A phenylalanine sat on a helix of our target, a spore coat protein from Bacillota, and the starting design, a 75-residue minibinder, gathered side chains from its first and second helices around that ring. Every structure and every outcome we will discuss came from a computer prediction, and none was measured at the bench.

Here is the target: MSLNLSQKERMLLNDQKSHEQICIQKYNNYASQAQDPELKRLFSTYAGQEQQHLNTINQILAGQVPNTNQQQSQQGQQASAMSQAQTAGQVGMKNQNDAALCEDMLMTEKYVSGVYNISIFEFADANVRQALNHIQKEEQQHGEGIFNYMKSHGMYNVQQ

And here is the starting binder: DDEAFAREFQREKERFLESSGKYSPELRKAAKEAAYYYQEYQWSPFSGDEKAKKKFLKALKKFKKAMKKELKKQQ

Backbone model:
Amino acid sequence: MSLNLSQKERMLLNDQKSHEQICIQKYNNYASQAQDPELKRLFSTYAGQEQQHLNTINQILAGQVPNTNQQQSQQGQQASAMSQAQTAGQVGMKNQNDAALCEDMLMTEKYVSGVYNISIFEFADANVRQALNHIQKEEQQHGEGIFNYMKSHGMYNVQQ
Amino acid sequence: DDEAFAREFQREKERFLESSGKYSPELRKAAKEAAYYYQEYQWSPFSGDEKAKKKFLKALKKFKKAMKKELKKQQ
Repeated sequence: MSLNLSQKERMLLNDQKSHEQICIQKYNNYASQAQDPELKRLFSTYAGQEQQHLNTINQILAGQVPNTNQQQSQQGQQASAMSQAQTAGQVGMKNQNDAALCEDMLMTEKYVSGVYNISIFEFADANVRQALNHIQKEEQQHGEGIFNYMKSHGMYNVQQ
Repeated sequence: DDEAFAREFQREKERFLESSGKYSPELRKAAKEAAYYYQEYQWSPFSGDEKAKKKFLKALKKFKKAMKKELKKQQ
């Protein structure tokens, strides 16, 4: 398959490429900094998914459209279910480090998800729109996963 | 409830994304507005924006109406 991307479409994809590269770096760095092993695994899982997003964007920029992997990727609900905390929050005070990492990644995911959510409608090719929609859905699921982790560990709604 | 509205938005978005045809500028504008306010609504528990839900529901209604109109034209 061969895509003929407009200049605007190419600019949007290059912006998204940069966002995905930052997400990969942040998730990997924060996985190393997190104190809770559960959070380390959550961030590492999300870093891997961001790498897949980057690969998809690079394929589109090269004129290729990602294929039917969307059907298997709809099981991304398992990542959200995996982050449905099985742990009642136990020691919230000692995890101020981890709470700060989660808050930063929530803000990052809101920004990235929002950019995808609006830009999708600017693409002419339906397969490209579906691929970007899949990525946006996973970014939202990352936010939900981090939010649920914070709730189960007593980190959400700390007043400042 | 809130999950129902989220499902409605996602359903209309999928209809838009699956179309092979060109949509009118008016439909695209309604879709982008609904997507923008949906995002603000989803994140409102963190931001504290209590107006987000009302704006999203208004934009969702416009998007649903525009989508129905466009799909009828495509038969």

That ring was the target's Phe121. The binder's first helix also reached Arg129 and Asn133, while its second ran past Lys110 toward Leu106 and Phe147. As we go, residues numbered above 100 are the target's, and the others are the binder's unless I say otherwise.

## Trial 1: W43F

We began with W43F. The binder's Trp43 lay against the target's Leu106, Glu109 and Lys110 and made a hydrogen bond to Gln140.

Predicted affinity hardly moved, and the starting design stayed. Phe43 kept only the contact with Lys110, while Lys32 picked up Ile118 and came near the target's like-charged Lys8. Phenylalanine lacks tryptophan's ring NH, so the bond to Gln140 was perhaps worth little here.

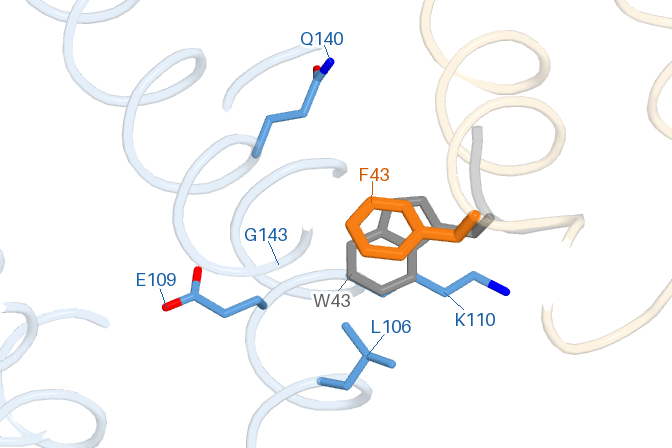
W43F beside the target's Leu106, Glu109, Lys110 and Gln140, with the old side chain gray, the new one orange and target residues blue. Each close-up shows one of several predicted models, with close polar atoms joined by dashes; the text follows the consensus of the predictions, so the two can differ.

## Trial 2: F16E and F46W

Next came F16E with F46W. Phe16 rested on Phe121, and Phe46, at the end of the second helix, on Leu106 and Phe147.

The pair was expected to hurt and was dropped. Both new side chains kept those partners, and Trp46 added a backbone hydrogen bond with Tyr156, but Ser19 lost its own with Arg129. A charge against an aromatic ring may have been costly, though we cannot separate the two swaps.

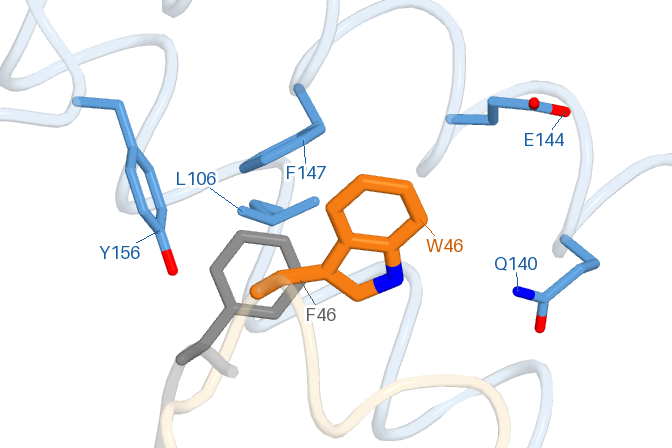
F46W with the target's Leu106, Phe147 and Tyr156.

## Trial 3: K22R

K22R changed the loop after the first helix, where Lys22 had no lasting contact with the target.

This swap was expected to enhance affinity, and it gave us a new best design so far. Arg22 reached Ala124, Arg28 formed a salt bridge with Glu122, and Lys32 met Ile118, although Gln42 left Gln140. Arginine keeps the charge but has a longer reach and a broad, flat tip, which may have settled this edge of the interface.

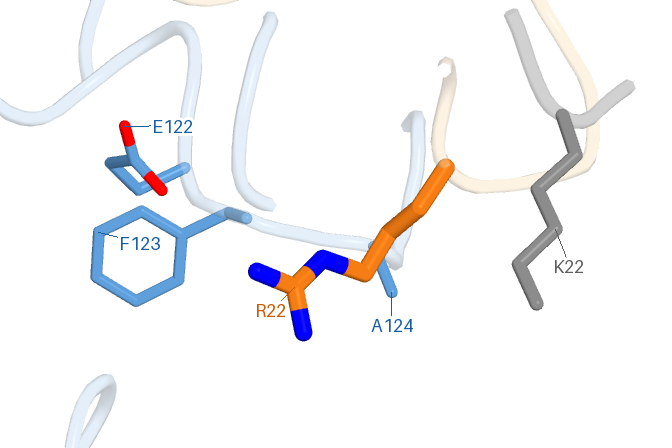
K22R near the target's Glu122, Phe123 and Ala124.

## Trial 4: F16Q and K32F

With Arg22 carried forward, the swaps were F16Q and K32F. Phe16 touched Phe121 and Arg129, with a backbone hydrogen bond to the latter. Lys32 lay along Ile118, Phe121 and Glu122, pairing its charge with that glutamate.

Predicted affinity was far lower. The binder could not be placed reliably, so there were no new contacts to read. Removing an aromatic contact and a salt bridge together plausibly undid the arrangement around Phe121.

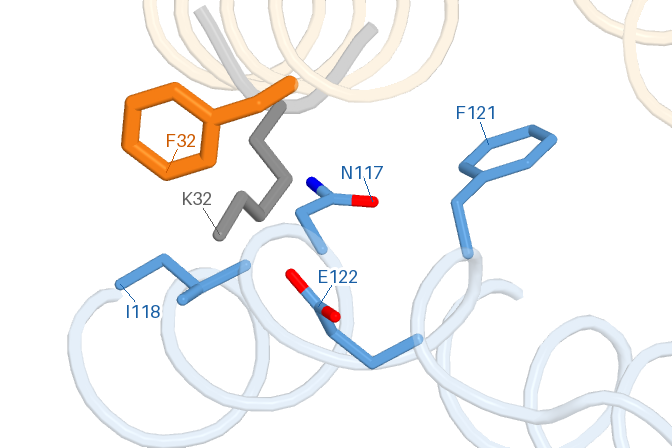
K32F among the target's Asn117, Ile118, Phe121 and Glu122.

## Trial 5: W43F

W43F returned, now in the design carrying Arg22, where Trp43 leaned on Leu106 and Lys110.

This time it was expected to reduce affinity. Phe43 kept both partners and even added Gln140 and Gly143. Elsewhere, Gln39 lost a hydrogen bond to the Gly114 backbone, Leu17 left Gln130, and Lys32 again approached the target's Lys8. The local contacts did not explain the drop, and the contrast with the first trial suggested that the surrounding design mattered.

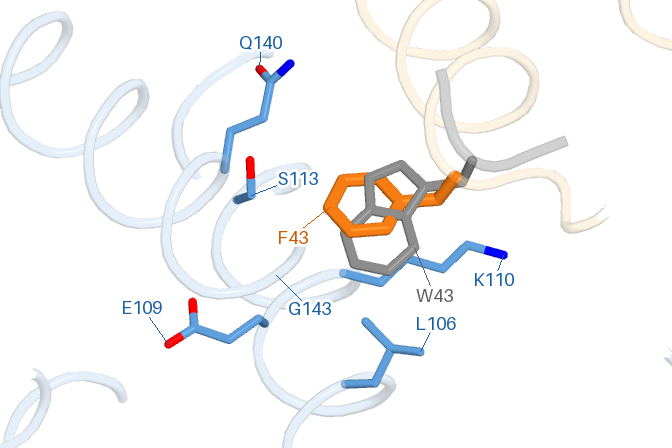
W43F with the target's Leu106, Lys110, Gln140 and Gly143.

## Trial 6: F46M

F46M put a flexible side chain in place of a ring that touched Leu106, Phe147 and Tyr156.

The swap was expected neither to help nor to hurt, and it was not kept. Met46 held on to Leu106 and Phe147 and gave up Tyr156. Apparently this nonpolar patch could be covered without an aromatic ring.

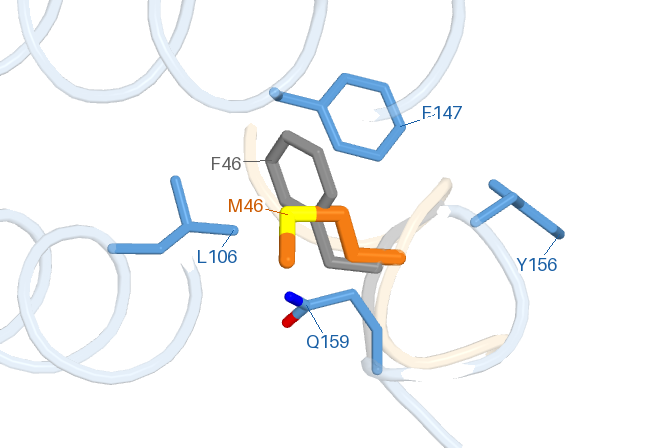
F46M beside the target's Leu106, Phe147 and Tyr156.

## Trial 7: S19T and F46M

Then S19T joined F46M. Ser19, in the loop, made a backbone hydrogen bond with Arg129, and Phe46 sat against Leu106, Phe147 and Tyr156.

Predicted affinity was lower. Thr19 kept the bond and Met46 behaved as before, while Leu17 lost Gln130. Since F46M alone had been neutral, suspicion fell on the threonine or the combination. A branch so near the backbone may have suited this loop poorly.

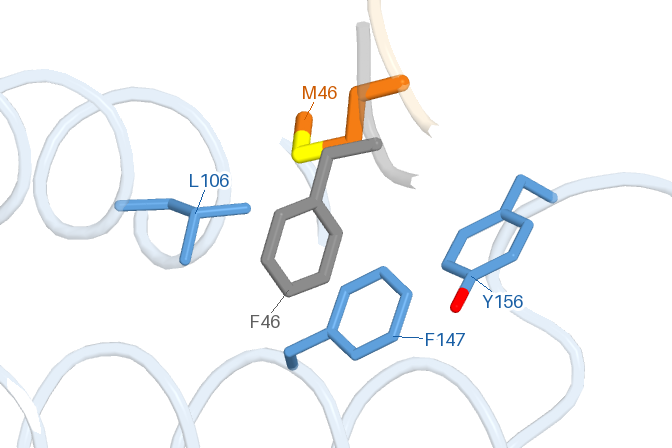
F46M and the target's Leu106, Phe147 and Tyr156.

## Trial 8: Q39N and G48T

This trial combined Q39N and G48T. Gln39, in the second helix, made hydrogen bonds to Asn117 and the backbone of Lys110 and Gly114. Gly48, in a loop, only grazed Gln159.

Together they left predicted affinity about where it was, and neither was retained. The shorter Asn39 kept the Lys110 bond and rested on Gly114, and Thr48 found no regular partner. New contacts from Ala35 and Tyr36 to Ile118 may have offset the lost bonds.

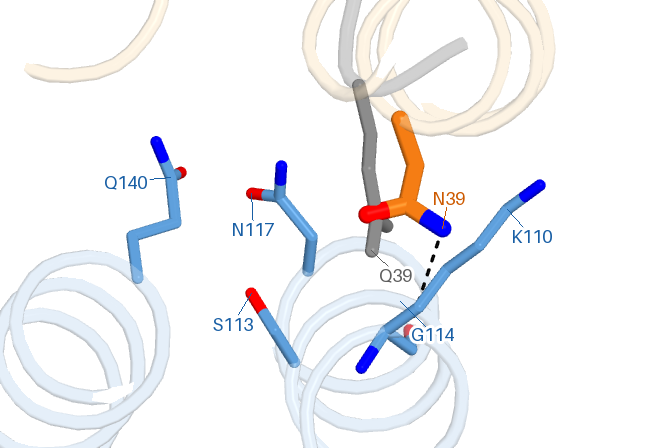
Q39N near the target's Lys110, Gly114 and Asn117.

## Trial 9: E14Q

E14Q removed a charge from the first helix, where Glu14 brushed Gln130, Asn133 and Lys137.

No real change in affinity was predicted, so the glutamate stayed. Gln14 remained in faint contact with Gln130 and Asn133. In this design, the charge was probably too loosely engaged to count for much.

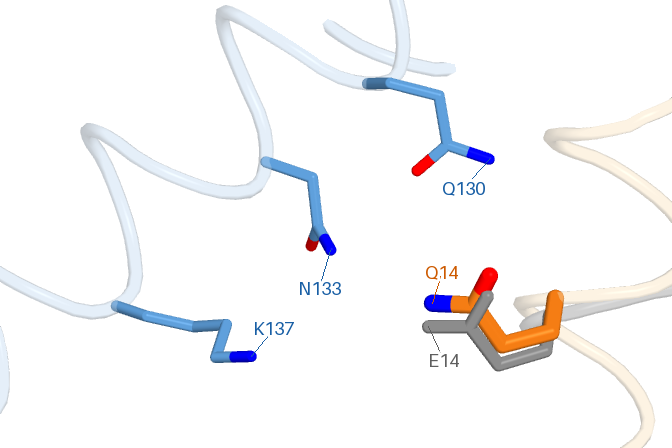
E14Q with the target's Gln130, Asn133 and Lys137.

## Trial 10: S19P and R22Q

S19P and R22Q both fell in the loop, where Ser19 had its backbone bond with Arg129 and Arg22 touched Ala124.

They were expected to reduce affinity sharply. Both interactions vanished, with Pro19 just skimming Ala126 and Gln22 holding nothing steadily. Phe16 and Leu17 also lost contacts. Proline restricts the backbone and has no amide hydrogen to donate, so it may have distorted the loop, but the useful arginine went at the same time.

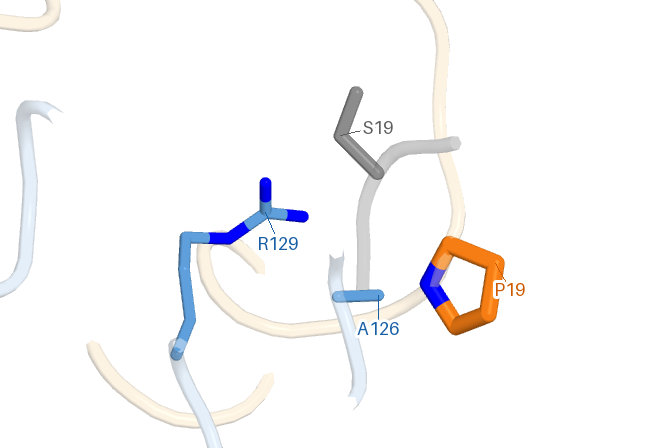
S19P beside the target's Ala126 and Arg129.

## Trial 11: S20L and F46L

Two leucines came in with S20L and F46L. Ser20 had only glancing contact with Ala124 and Arg129, whereas Phe46 lay on Leu106, Phe147 and Tyr156.

This combination was expected to hurt. Neither leucine kept up a contact with the target. At position 46, leucine may have lacked the reach of phenylalanine or methionine, though the loop swap could also have contributed.

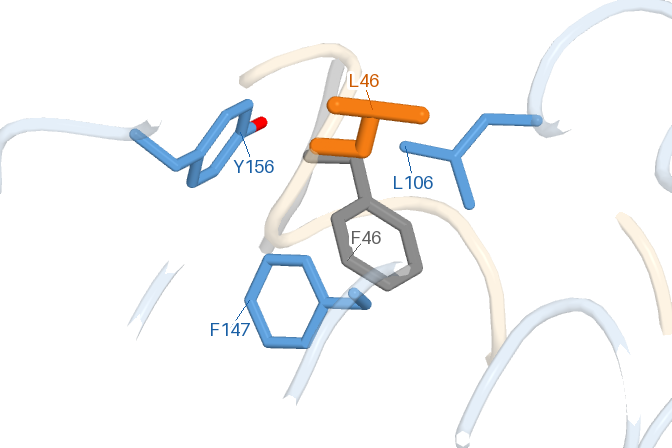
F46L with the target's Leu106, Phe147 and Tyr156.

## Trial 12: L17I and Q39T

Now consider L17I with Q39T. Leu17, in the first helix, touched Arg129, Gln130 and Asn133 and had a backbone hydrogen bond with Arg129. Gln39 was bonded to Asn117 and the backbone of Lys110 and Gly114.

Predicted affinity was far higher, and this became the best design so far. Ile17 kept the leucine's contacts and added Ile120. Thr39 gave up the hydrogen bonds and sat against Gly114. Phe9 and Lys13 engaged Asn117, and Ala35 traded Phe121 for Ile118. A short side chain opposite glycine may have let the helices fit more closely as isoleucine found a nonpolar partner, but neither swap was tested alone.

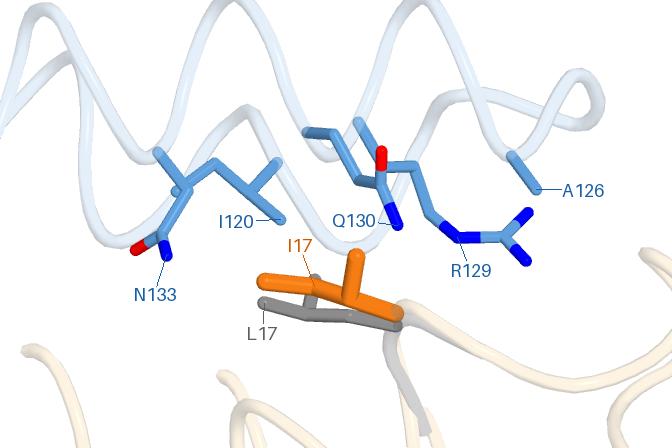
L17I among the target's Ile120, Arg129, Gln130 and Asn133.

## Trial 13: I17M

On the design now carrying Ile17, Arg22 and Thr39 came I17M. Ile17 contacted Ile120, Arg129, Gln130 and Asn133, with the backbone bond to Arg129.

The swap was expected to reduce affinity. Met17 kept all of those contacts, although distant Trp43 lost a hydrogen bond to the Leu106 backbone. Perhaps the stiffer, branched isoleucine fitted more snugly, but the contacts at position 17 could not tell us.

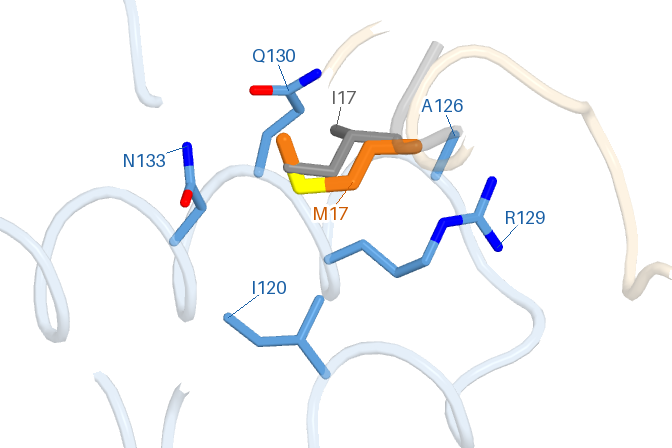
I17M with the target's Ile120, Arg129, Gln130 and Asn133.

## Trial 14: A31G

A31G removed the methyl group with which Ala31, in the second helix, met Phe121.

Predicted affinity was essentially unchanged, and alanine stayed. Gly31 scarcely reached the ring and Lys13 lost touch with it, but Phe63, from the binder's third helix, came into contact. That may have made up for the missing methyl.

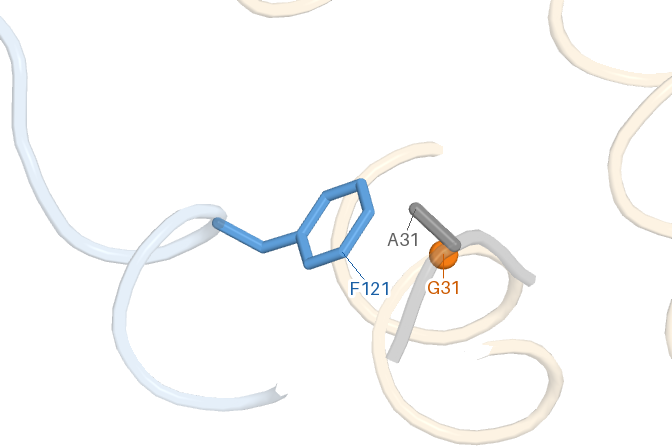
A31G beside the target's Phe121.

## Trial 15: S20P and W43F

S20P was paired with W43F. Ser20 had no consistent partner, while Trp43 lay among Leu106, Glu109, Lys110, Ser113 and Gln140 and bonded to the Leu106 backbone.

The pair was expected to make little difference and was set aside. Pro20 stayed clear of the target, and Phe43 kept Glu109, Lys110 and Ser113. A smaller ring seemed sufficient in this setting, and the loop seemed able to take proline at position 20.

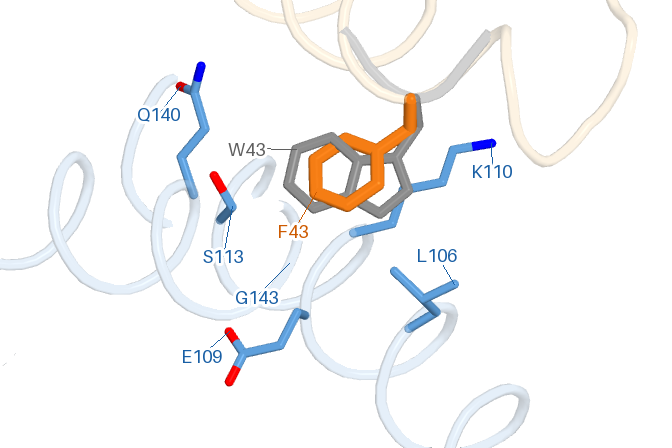
W43F near the target's Leu106, Glu109, Lys110 and Ser113.

## Trial 16: A31G and W43F

Here A31G and W43F came together, altering the alanine on Phe121 and the tryptophan that spanned Leu106, Glu109, Lys110, Ser113 and Gln140.

Predicted affinity held level, so neither swap was adopted. Phe43 lost Gln140 and the hydrogen bond but gained Gly143, and Phe63 again met Phe121 as Gly31 fell back. Substitute contacts probably cushioned both changes.

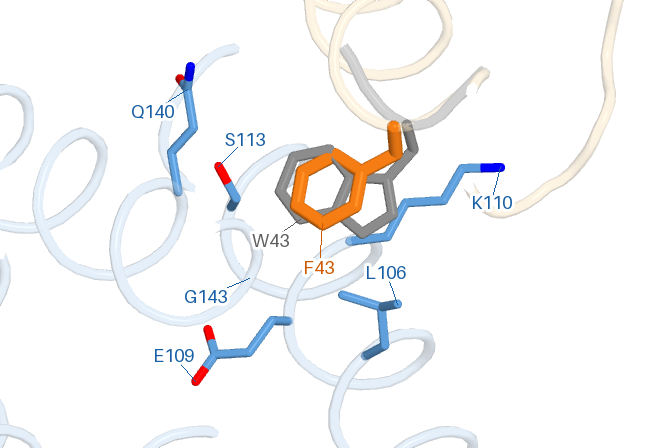
W43F among the target's Leu106, Glu109, Lys110, Ser113 and Gly143.

## Trial 17: A31G and F46M

A31G was then tried with F46M. Ala31 touched Phe121, and Phe46 now lay against Glu103, Leu106 and Phe147.

Neither a gain nor a loss of affinity was expected, and the best design so far stood. Met46 covered Leu106, Phe147 and Val158, and Phe63 once more reached Phe121. Each swap had been tolerated alone, and the nonpolar cover at both patches was presumably still adequate.

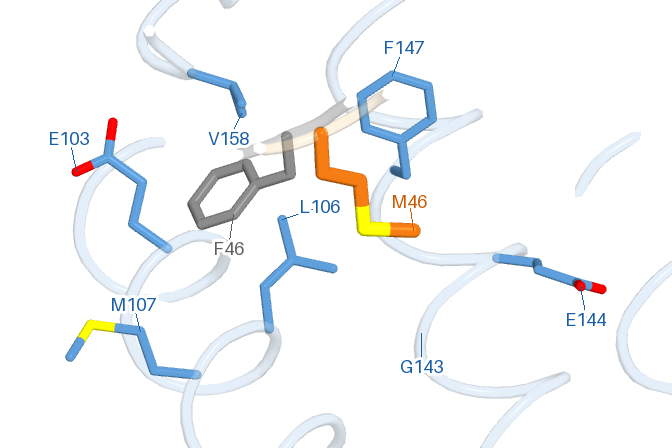
F46M with the target's Glu103, Leu106, Phe147 and Val158.

## Trial 18: E14D and F63L

E14D and F63L each trimmed a side chain. Glu14 by now made a hydrogen bond to Asn133 and a salt bridge with Lys137, while Phe63 lay at the fringe of Phe121.

The pair was expected to hurt badly. Neither Asp14 nor Leu63 held a contact with the target, Phe9 left Asn117, and Tyr38 lost Gln140. Aspartate has the same charge but may have been too short to use it. Leucine could equally have disturbed the binder's own core, so the blame remained unassigned.

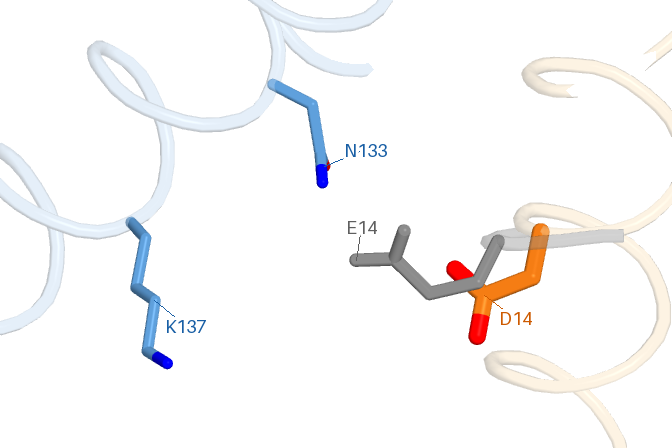
E14D beside the target's Asn133 and Lys137.

## Trial 19: I17Q and A31F

I17Q and A31F changed the isoleucine that met Ile120, Arg129, Gln130 and Asn133, and the alanine that faced Phe121.

Predicted affinity was much lower. Gln17 lost Ile120 and Gln130 and touched Phe121 instead. Phe31 also met that ring, while Phe9, Phe16 and Lys32 each lost contacts. A polar group probably suited Ile120 poorly, and a bulky ring may have crowded Phe121, though either could have dominated.

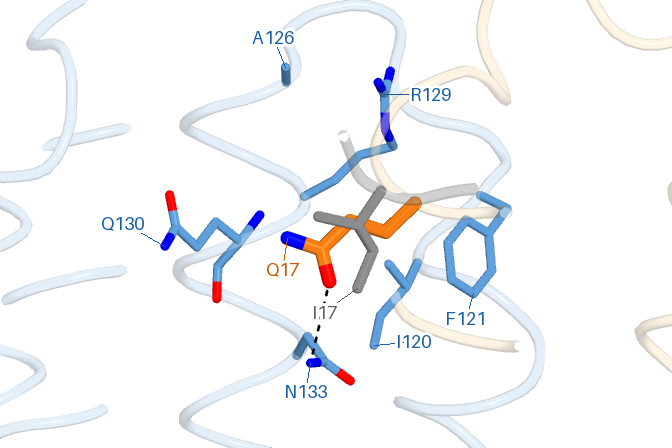
I17Q with the target's Ile120, Phe121, Arg129 and Asn133.

## What the predictions favored

The best design overall came from trial 12. It carried L17I, K22R and Q39T, its interface was modelled with confidence, and its predicted affinity was far higher than at the start.

Here is its sequence: DDEAFAREFQREKERFIESSGRYSPELRKAAKEAAYYYTEYQWSPFSGDEKAKKKFLKALKKFKKAMKKELKKQQ

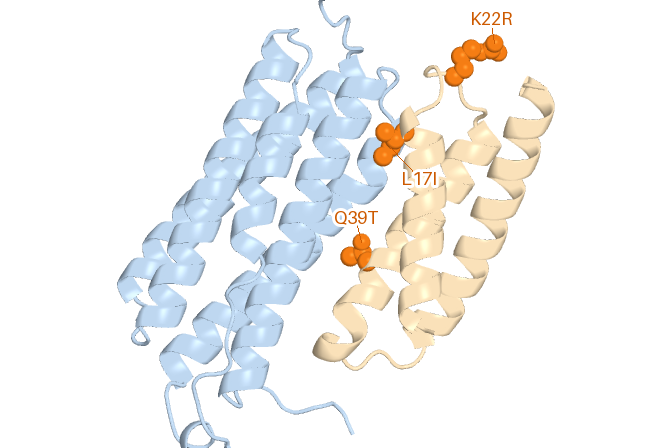
The whole final complex, with the target pale blue, the binder pale orange and the side chains that differ from the start as orange spheres.

So what did this target want? Around Phe121, the predictions favored an aromatic residue at binder position 16, a small one at 31, and a lysine at 32 that also paired with Glu122. They favored isoleucine at 17 against Ile120 together with a compact threonine at 39 against Gly114, and arginine over lysine at 22. Long polar side chains completed that face, with Lys13 bonding to Asn117, Asn133 and Gln136, and Glu14 reaching Lys137.

Toward Leu106 and Phe147, they favored large nonpolar side chains. Tryptophan was the safer choice at 43, although phenylalanine often matched it, and either phenylalanine or methionine served at 46.

Methionine at 17 was disfavored on its own. The other warnings came from paired swaps and were less certain: the predictions leaned toward avoiding polar residues at 16 and 17, threonine or proline at 19, phenylalanine at 31 or 32, and shorter side chains at 14, 46 and 63.